The nanobody covered a mostly helical patch of archaeal elongation factor 1-beta, with a hydrophobic centre and a rim of charged side chains. All structures and outcomes here came from computation, and none was checked by experiment.

Target sequence: MATVGVIIQVVPGSPDADFDKISEECSKLIKAFAETERVDVKLEPMAFGLKAIKLLFLMEEEKGDLEPLEEQLKKVEGVQNAETIDVRRTIG

Starting nanobody: DVQLQASGGGSVQAGGSLRLSCVASQNISSFRALGWYRQVPGSQRERVALIFGDLLIYAGSVEGRFTISRDNAKNSIYLQMNNLKPEDSAVYYCRATDDNGYWGQGTQVTVSS

The two are predicted to dock like this:
Amino acid sequence: MATVGVIIQVVPGSPDADFDKISEECSKLIKAFAETERVDVKLEPMAFGLKAIKLLFLMEEEKGDLEPLEEQLKKVEGVQNAETIDVRRTIG
Amino acid sequence: DVQLQASGGGSVQAGGSLRLSCVASQNISSFRALGWYRQVPGSQRERVALIFGDLLIYAGSVEGRFTISRDNAKNSIYLQMNNLKPEDSAVYYCRATDDNGYWGQGTQVTVSS
């Protein structure tokens, strides 16, 4: 089985968004989909006072495409967009 | 906490059908994911089908033959297995996930050629 490292970028629709709540809900969806115990969260500034939420996790490659996960992440309250920005095979 | 009871396994000839059922001890509408998994002795448990939000996801080996579904009123999850093949023989487990994952006991499916 091959393990991949995944980074998904979530963009809230407003500078006033509850980033902690969004991060928590997105992490729970990722854990349910990827069956992983750990999701690392990083906030990065964007233009116009917005912040991107980067969610980093490991997943077995055979769990399939990330599109269903992206669709559910986009439905989280306050989320404007969710997009996979990196997928890499892990070393080891 | 959450208890899951799987049933419906049995023996069938190749090409046959079986329907697995899994009853949860609490309201299943609150779970983030509901799924069926299978395990052949000596192998790791394999995800077969998943209800993830409003989406249905299948392993490639069963797509077109298996259908996962739910009945919230009965707190039940189903796996309809059609056109069964000997390689589908396994112990099948249901799983429900909120913040934690909960497993049912297995039900044996045996498909003879």
């Amino acid at each position: 089985m091959a393990t991949v490292g995944v980074i998904i970028q979530v963009v809230p629709g407003s500078p006033d968004a509850d980033f902690d709540k969004i991060s928590e809900e997105c992490s729970k969806l990722i854990k349910a989909f990827a069956e992983t115990e750990r999701v690392d969260v990083k906030l990065e500034p964007m233009a116009f006072g917005l912040k991107a939420i980067k969610l980093l996790f490991l997943m077995e490659e055979e769990k399939g495409d990330l599109e269903p996960l992206e669709e559910q992440l986009k439905k989280v309250e306050g989320v404007q967009n969710a997009e996979t920005i990196d997928v890499r095979r892990t070393i080891g | 906490d959450v208890q899951l009871q799987a049933s419906g396994g049995g023996s069938v000839q190749a090409g046959g059908s079986l329907r697995l059922s899994c009853v949860a001890s609490q309201n299943i509408s609150s779970f983030r994911a509901l799924g069926w998994y299978r395990q052949v002795p000596g192998s790791q448990r394999e995800r077969v089908a998943l209800i993830f939000g409003d989406l249905l996801i299948y392993a490639g080996s069963v797509e077109g033959r298996f259908t996962i579904s739910r009945d919230n009123a009965k707190n039940s999850i189903y796996l309809q297995m059609n056109n069964l093949k000997p390689e589908d023989s396994a112990v099948y487990y249901c799983r429900a996930t909120d913040d934690n994952g909960y497993w049912g006991q297995g039900t044996q499916v045996t498909v003879s050629s």

Residues were numbered sequentially along each chain, without an antibody numbering scheme. At the start, the binder's CDR2 residues Phe52, Leu55 and Ile57 covered the target's centre, around Leu29, Phe33, Pro68 and Leu69. At the rim, binder Arg32, Asp54 and Asp99 formed salt bridges with target Glu25, Lys75 and Lys28 respectively, while binder Tyr37, Arg47 and Arg95 converged on the target's loop residue Glu35. This design was the first baseline.

## Design 1: position 55

Swapping Leu55 to Trp in CDR2 raised computed binding. Leucine had rested against target Pro68 and Glu71. The larger indole kept both, reached Glu67 and hydrogen-bonded to Glu71, so a polar group probably suited this acidic edge. Although binder Asp54 lost its hydrogen bond to target Gln72, this design became the baseline.

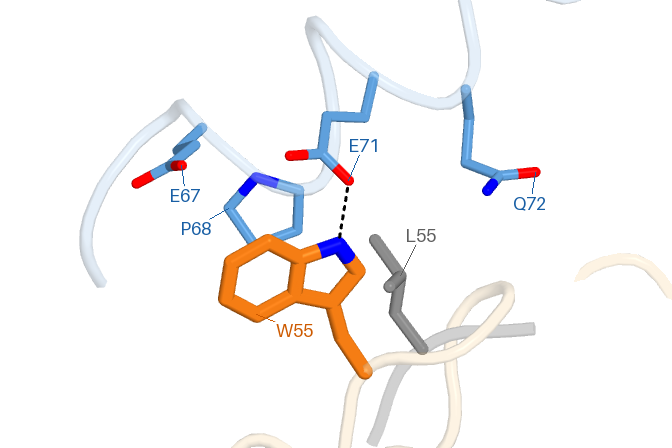
Leu55 to Trp near Glu67, Pro68, Glu71 and Gln72, with the old side chain gray, the new one orange and target residues blue. These views use one predicted model apiece and draw its polar contacts as dashes; a bond that most other predictions lack is treated as absent in the text.

## Design 2: position 54

With Asp54 changed to Val in CDR2, predicted affinity was far lower. The aspartate had paired with target Lys75, and the variant could not be placed reliably. Valine offers lysine no charge partner, which may explain the loss.

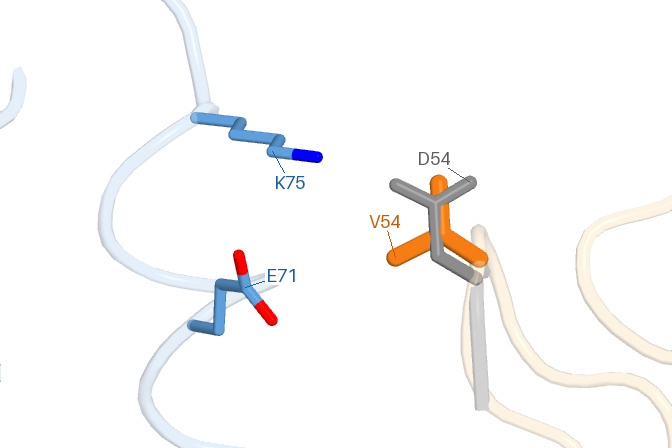
Asp54 to Val beside target Glu71 and Lys75.

## Design 3: positions 32 and 33

Arg32 to Pro and Ala33 to Asp, both in CDR1, made the modelled interface deteriorate sharply. Arg32 had bridged to target Glu25 and lain against Lys28 and Leu29, while Ala33 grazed target Ala32. No dependable binding mode emerged. Proline may have distorted the loop, or aspartate may have put charge against a nonpolar surface.

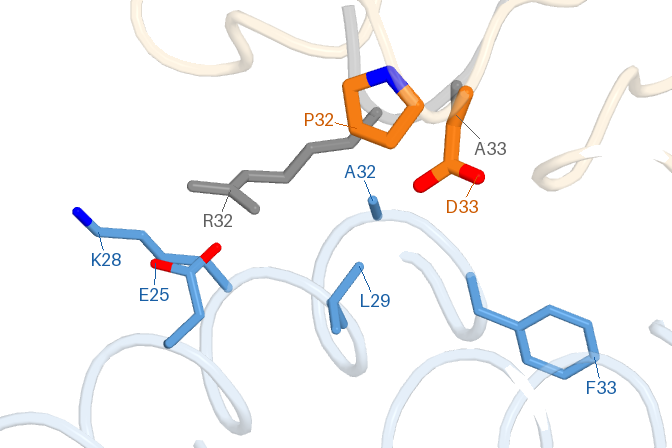
Arg32 to Pro and Ala33 to Asp, laid onto the earlier pose near target Glu25, Lys28, Leu29, Ala32 and Phe33.

## Design 4: position 99

Asp99 to Tyr in CDR3 was computed to be strongly unfavorable. Tyrosine still leaned on target Lys28 but could not reproduce the aspartate's salt bridge, and binder Arg47 lost its packing against target Lys63. Touching Lys28 was apparently no substitute for matching its charge.

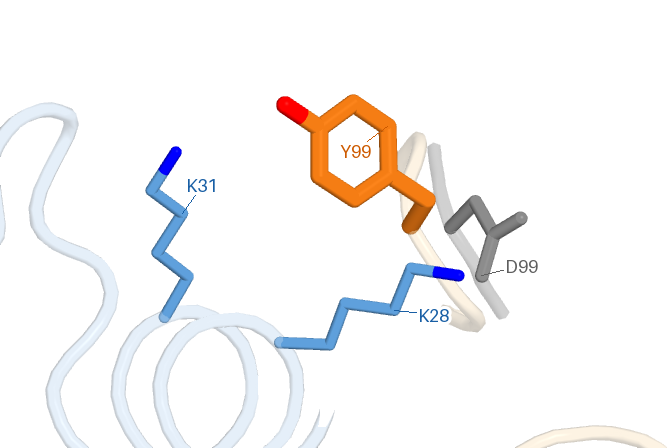
Asp99 to Tyr with target Lys28 and Lys31.

## Design 5: positions 32 and 55

Computed binding fell steeply when Arg32 went to Tyr and Trp55 returned to Leu. Tyr32 stayed against target Lys28 and Leu29, but the salt bridge to Glu25 became a hydrogen bond. Leu55 gave up the contact with target Glu67 and the hydrogen bond to Glu71, while binder Asp54 regained its bond to Gln72. Undoing the earlier gain probably contributed, and tyrosine may have added to the cost.

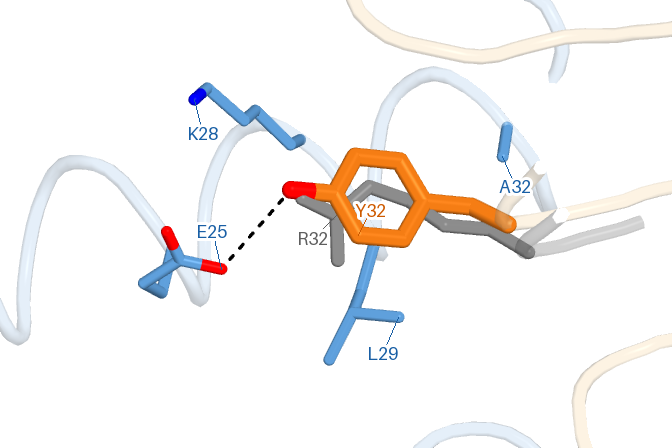
Arg32 to Tyr among target Glu25, Lys28, Leu29 and Ala32.

## Design 6: positions 55 and 57

Two CDR2 swaps, Trp55 to Ile and Ile57 to Val, lowered predicted affinity. Ile55 kept target Pro68 and Glu71 but lost Glu67 and the hydrogen bond, and Val57 touched Pro68 without reaching Phe33. The bond from binder Asp54 to target Gln72 returned, seemingly too little to compensate. Neither swap could be blamed individually.

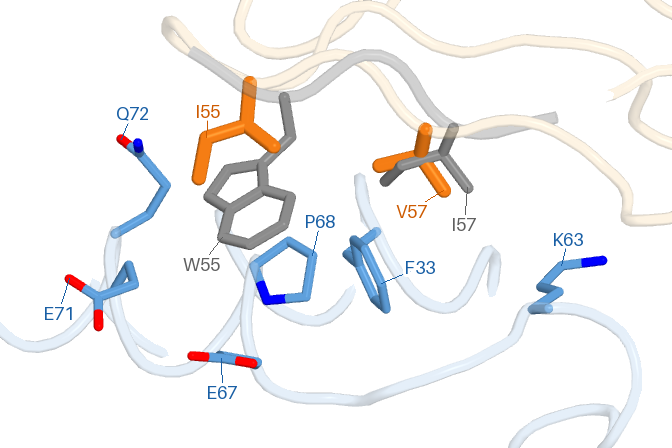
Trp55 to Ile and Ile57 to Val near target Phe33, Lys63, Glu67, Pro68, Glu71 and Gln72.

## Design 7: positions 52, 53 and 54

The modelled interface deteriorated with Phe52 to Asp, Gly53 to Ala and Asp54 to Glu in CDR2. Phe52 had sat among target Leu29, Phe33, Pro68, Leu69 and Gln72, but the binder now adopted a different pose. Asp52 met target Thr90 and hydrogen-bonded to the Ile91 backbone, Ala53 brushed Arg88, and Glu54 only skimmed Ile7, Lys42 and Leu56. A carboxylate plausibly suited the original hydrophobic centre poorly.

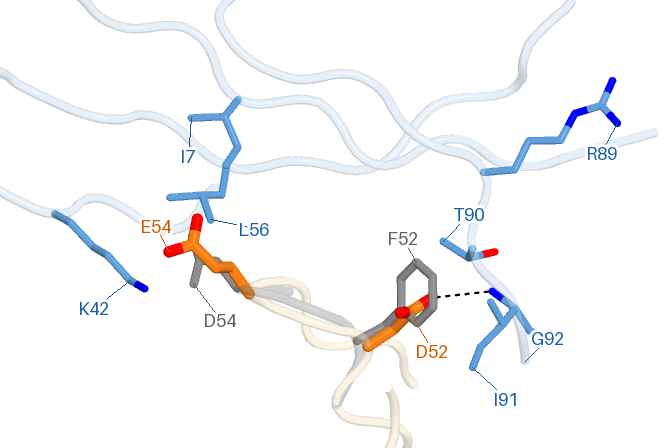
Phe52 to Asp and Asp54 to Glu, with the old binder laid onto the new pose near target Ile7, Lys42, Leu56 and Arg89 through Gly92.

## Design 8: positions 52 and 53

Phe52 to Leu together with Gly53 to Val sent computed binding far down. Phe52 had filled the target's centre and Gly53 had lightly touched target Gln72, but the variant's placement was uncertain. Branched valine might have strained a turn that needed glycine, though the two swaps were not separated.

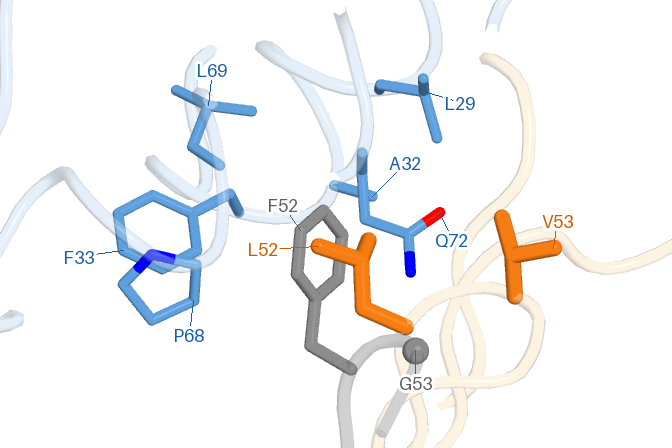
Phe52 to Leu and Gly53 to Val by target Leu29, Ala32, Phe33, Pro68, Leu69 and Gln72.

## Design 9: positions 32 and 55

Predicted affinity was higher with Arg32 swapped to Ile and Trp55 to Lys. Ile32 settled against target Ala32, giving up the Glu25 salt bridge but also removing a positive charge from beside target Lys28. Lys55 no longer reached target Glu67, yet kept Pro68 and formed a salt bridge with Glu71. Less repulsion or better charge pairing could each have helped, and both swaps entered the baseline.

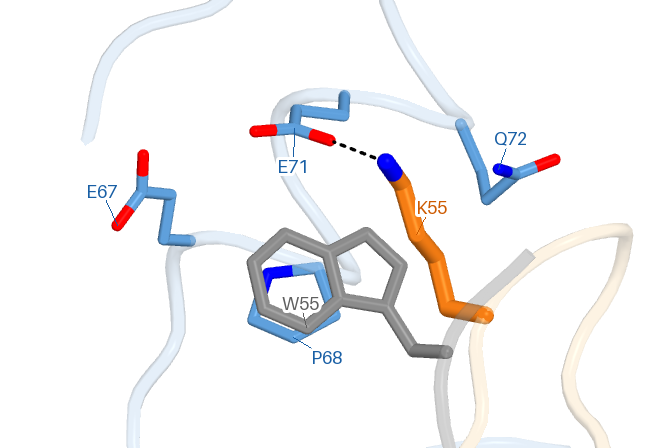
Trp55 to Lys facing target Glu67, Pro68, Glu71 and Gln72.

## Design 10: positions 50, 52 and 54

Leu50 to Tyr, Phe52 to His and Asp54 to Ile, all in CDR2, were computed to be very unfavorable together. No trustworthy complex resulted. The swaps added bulk where Leu50 had grazed target Ala32, put a more polar ring in the hydrophobic centre, and removed the partner of target Gln72 and Lys75. Any of these could have mattered.

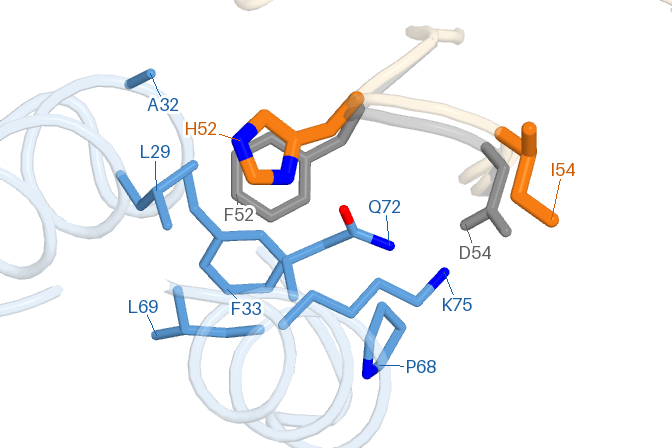
Asp54 to Ile and Phe52 to His, laid onto the earlier pose near target Leu29, Ala32, Phe33, Pro68, Leu69, Gln72 and Lys75.

## Design 11: positions 32 and 57

After Ile32 to Tyr and Ile57 to Asp, predicted affinity dropped heavily. Ile32 had contacted target Ala32, and Ile57 had covered Phe33 and Pro68, but the variant found no convincing position. Charge against those nonpolar rings was a plausible cause, although tyrosine at 32 had also featured in an earlier loss.

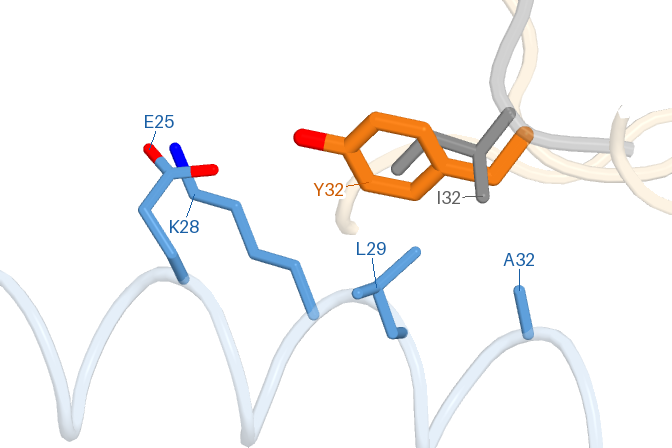
Ile32 to Tyr near target Glu25, Lys28, Leu29 and Ala32.

## Design 12: position 57

Ile57 to Glu alone caused a large decline in the modelled interface. Glutamate retained target Pro68 but lost Phe33, and a new contact between binder Phe52 and target Ala32 did not make up for it. This site appeared to prefer a nonpolar side chain.

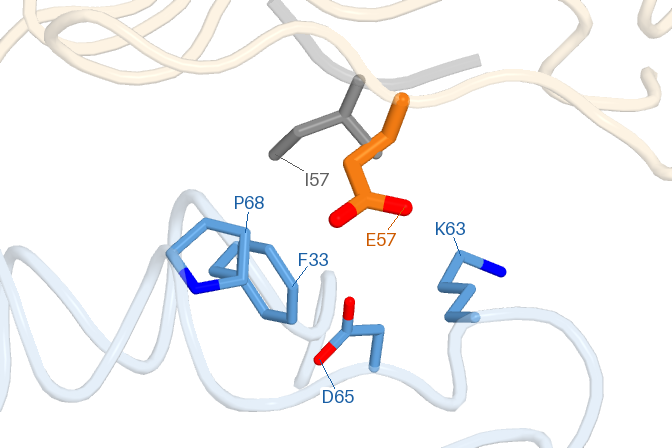
Ile57 to Glu with target Phe33, Lys63, Asp65 and Pro68.

## Design 13: position 99

Computed binding went down drastically for Asp99 to Trp. The salt bridge partner of target Lys28 was gone, and the binder's position became unreliable. As with tyrosine, an aromatic ring seemed unable to stand in for the negative charge.

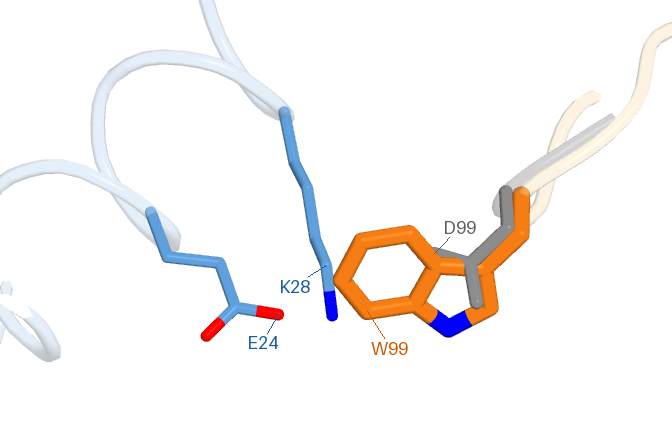
Asp99 to Trp, laid onto the earlier pose beside target Glu24 and Lys28.

## Design 14: positions 54, 57 and 95

Combining Asp54 to Pro, Ile57 to Ser and Arg95 to Gln left predicted affinity much lower. The old side chains had held target Gln72 and Lys75, covered Phe33 and Pro68, and paired with Glu35, respectively. With so much removed and no credible arrangement predicted, the loss could not be apportioned.

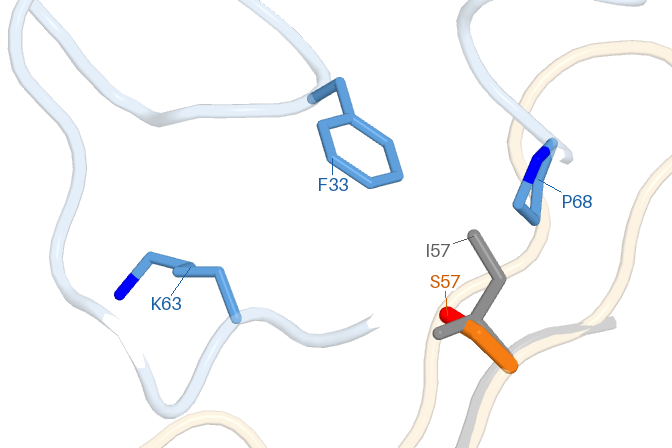
Ile57 to Ser, laid onto the earlier pose near target Phe33, Lys63 and Pro68.

## Design 15: position 50

Leu50 to Asp was computed to be highly unfavorable. Leucine had only brushed target Ala32, so its contacts did not explain why the variant lacked a well-defined pose. Burying a charge beside the hydrophobic centre may have been costly.

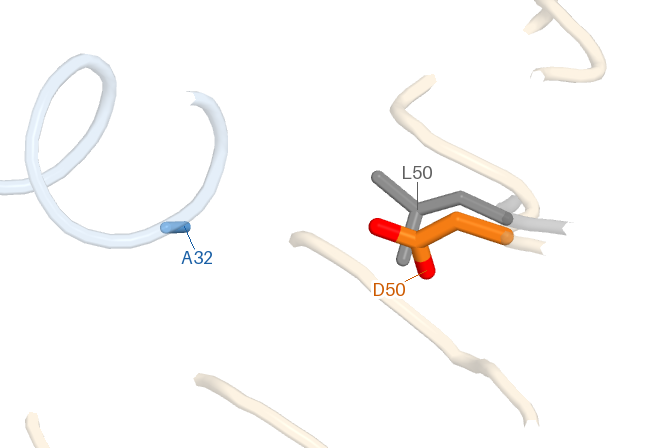
Leu50 to Asp next to target Ala32.

## Design 16: position 95

The modelled interface deteriorated greatly when Arg95 in CDR3 became Tyr. Arginine had formed a salt bridge with target Glu35, whereas tyrosine made no consistent target contact. Binder Arg47 also lost its hydrogen bond to the target's Lys63 backbone, suggesting that the disturbance spread.

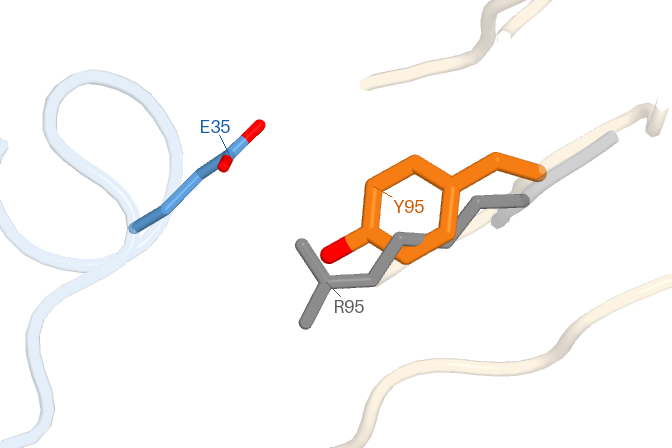
Arg95 to Tyr near target Glu35.

## Design 17: positions 52, 57 and 97

Phe52 to Leu, Ile57 to Val and Thr97 to Val together improved the modelled interface. Leu52 kept target Leu29, Phe33, Leu69 and Gln72 but released Pro68, which Val57 still covered along with Phe33. In CDR3, Val97 touched target Ala32 more lightly than threonine had. Binder Leu50 gained contact with target Phe33, and binder Lys55 with Gln72, so smaller side chains may have let CDR2 settle closer. Leu52 and Val57 had each appeared in a losing combination, showing that context mattered. All three swaps were kept.

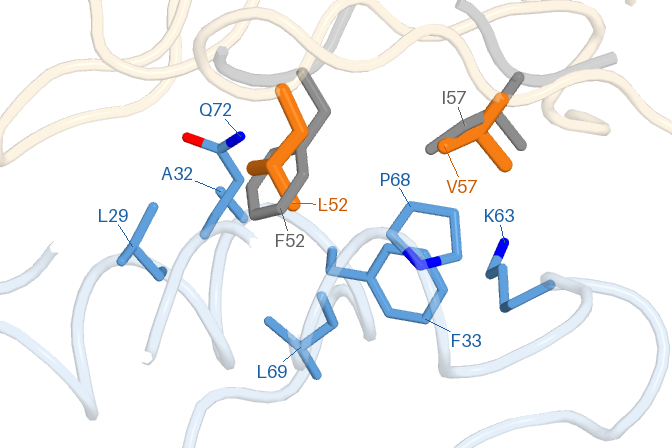
Phe52 to Leu and Ile57 to Val among target Leu29, Ala32, Phe33, Lys63, Pro68, Leu69 and Gln72.

## What the predictions favored

Design 17 was the best overall, carrying Ile32, Leu52, Lys55, Val57 and Val97. Its predicted binding was far better than the start's, with moderate confidence in the interface.

Final nanobody: DVQLQASGGGSVQAGGSLRLSCVASQNISSFIALGWYRQVPGSQRERVALILGDKLVYAGSVEGRFTISRDNAKNSIYLQMNNLKPEDSAVYYCRAVDDNGYWGQGTQVTVSS

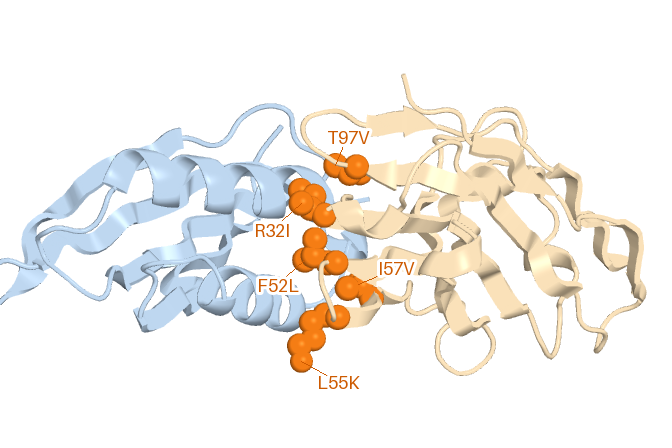
The final complex, with the target pale blue, the binder pale orange and side chains that differ from the start as orange spheres.

The predictions favored nonpolar side chains at binder positions 50, 52 and 57 over target Leu29, Phe33, Pro68 and Leu69. Binder Ile32 finished against target Lys28 and Leu29, and position 55 did best with Trp or Lys, both able to make polar contact with target Glu71.

At the rim, the models favored matched charges: binder Asp54 for target Lys75, Asp99 for Lys28, and Arg47, supported by Tyr37, for Glu35. Binder Arg95 also seemed worth keeping, although its salt bridge, like that of Lys55, was not among the final design's contacts. The predictions argued against acidic residues at binder positions 50 and 57, and against replacing the charges at 54, 95 or 99 with hydrophobic or aromatic side chains.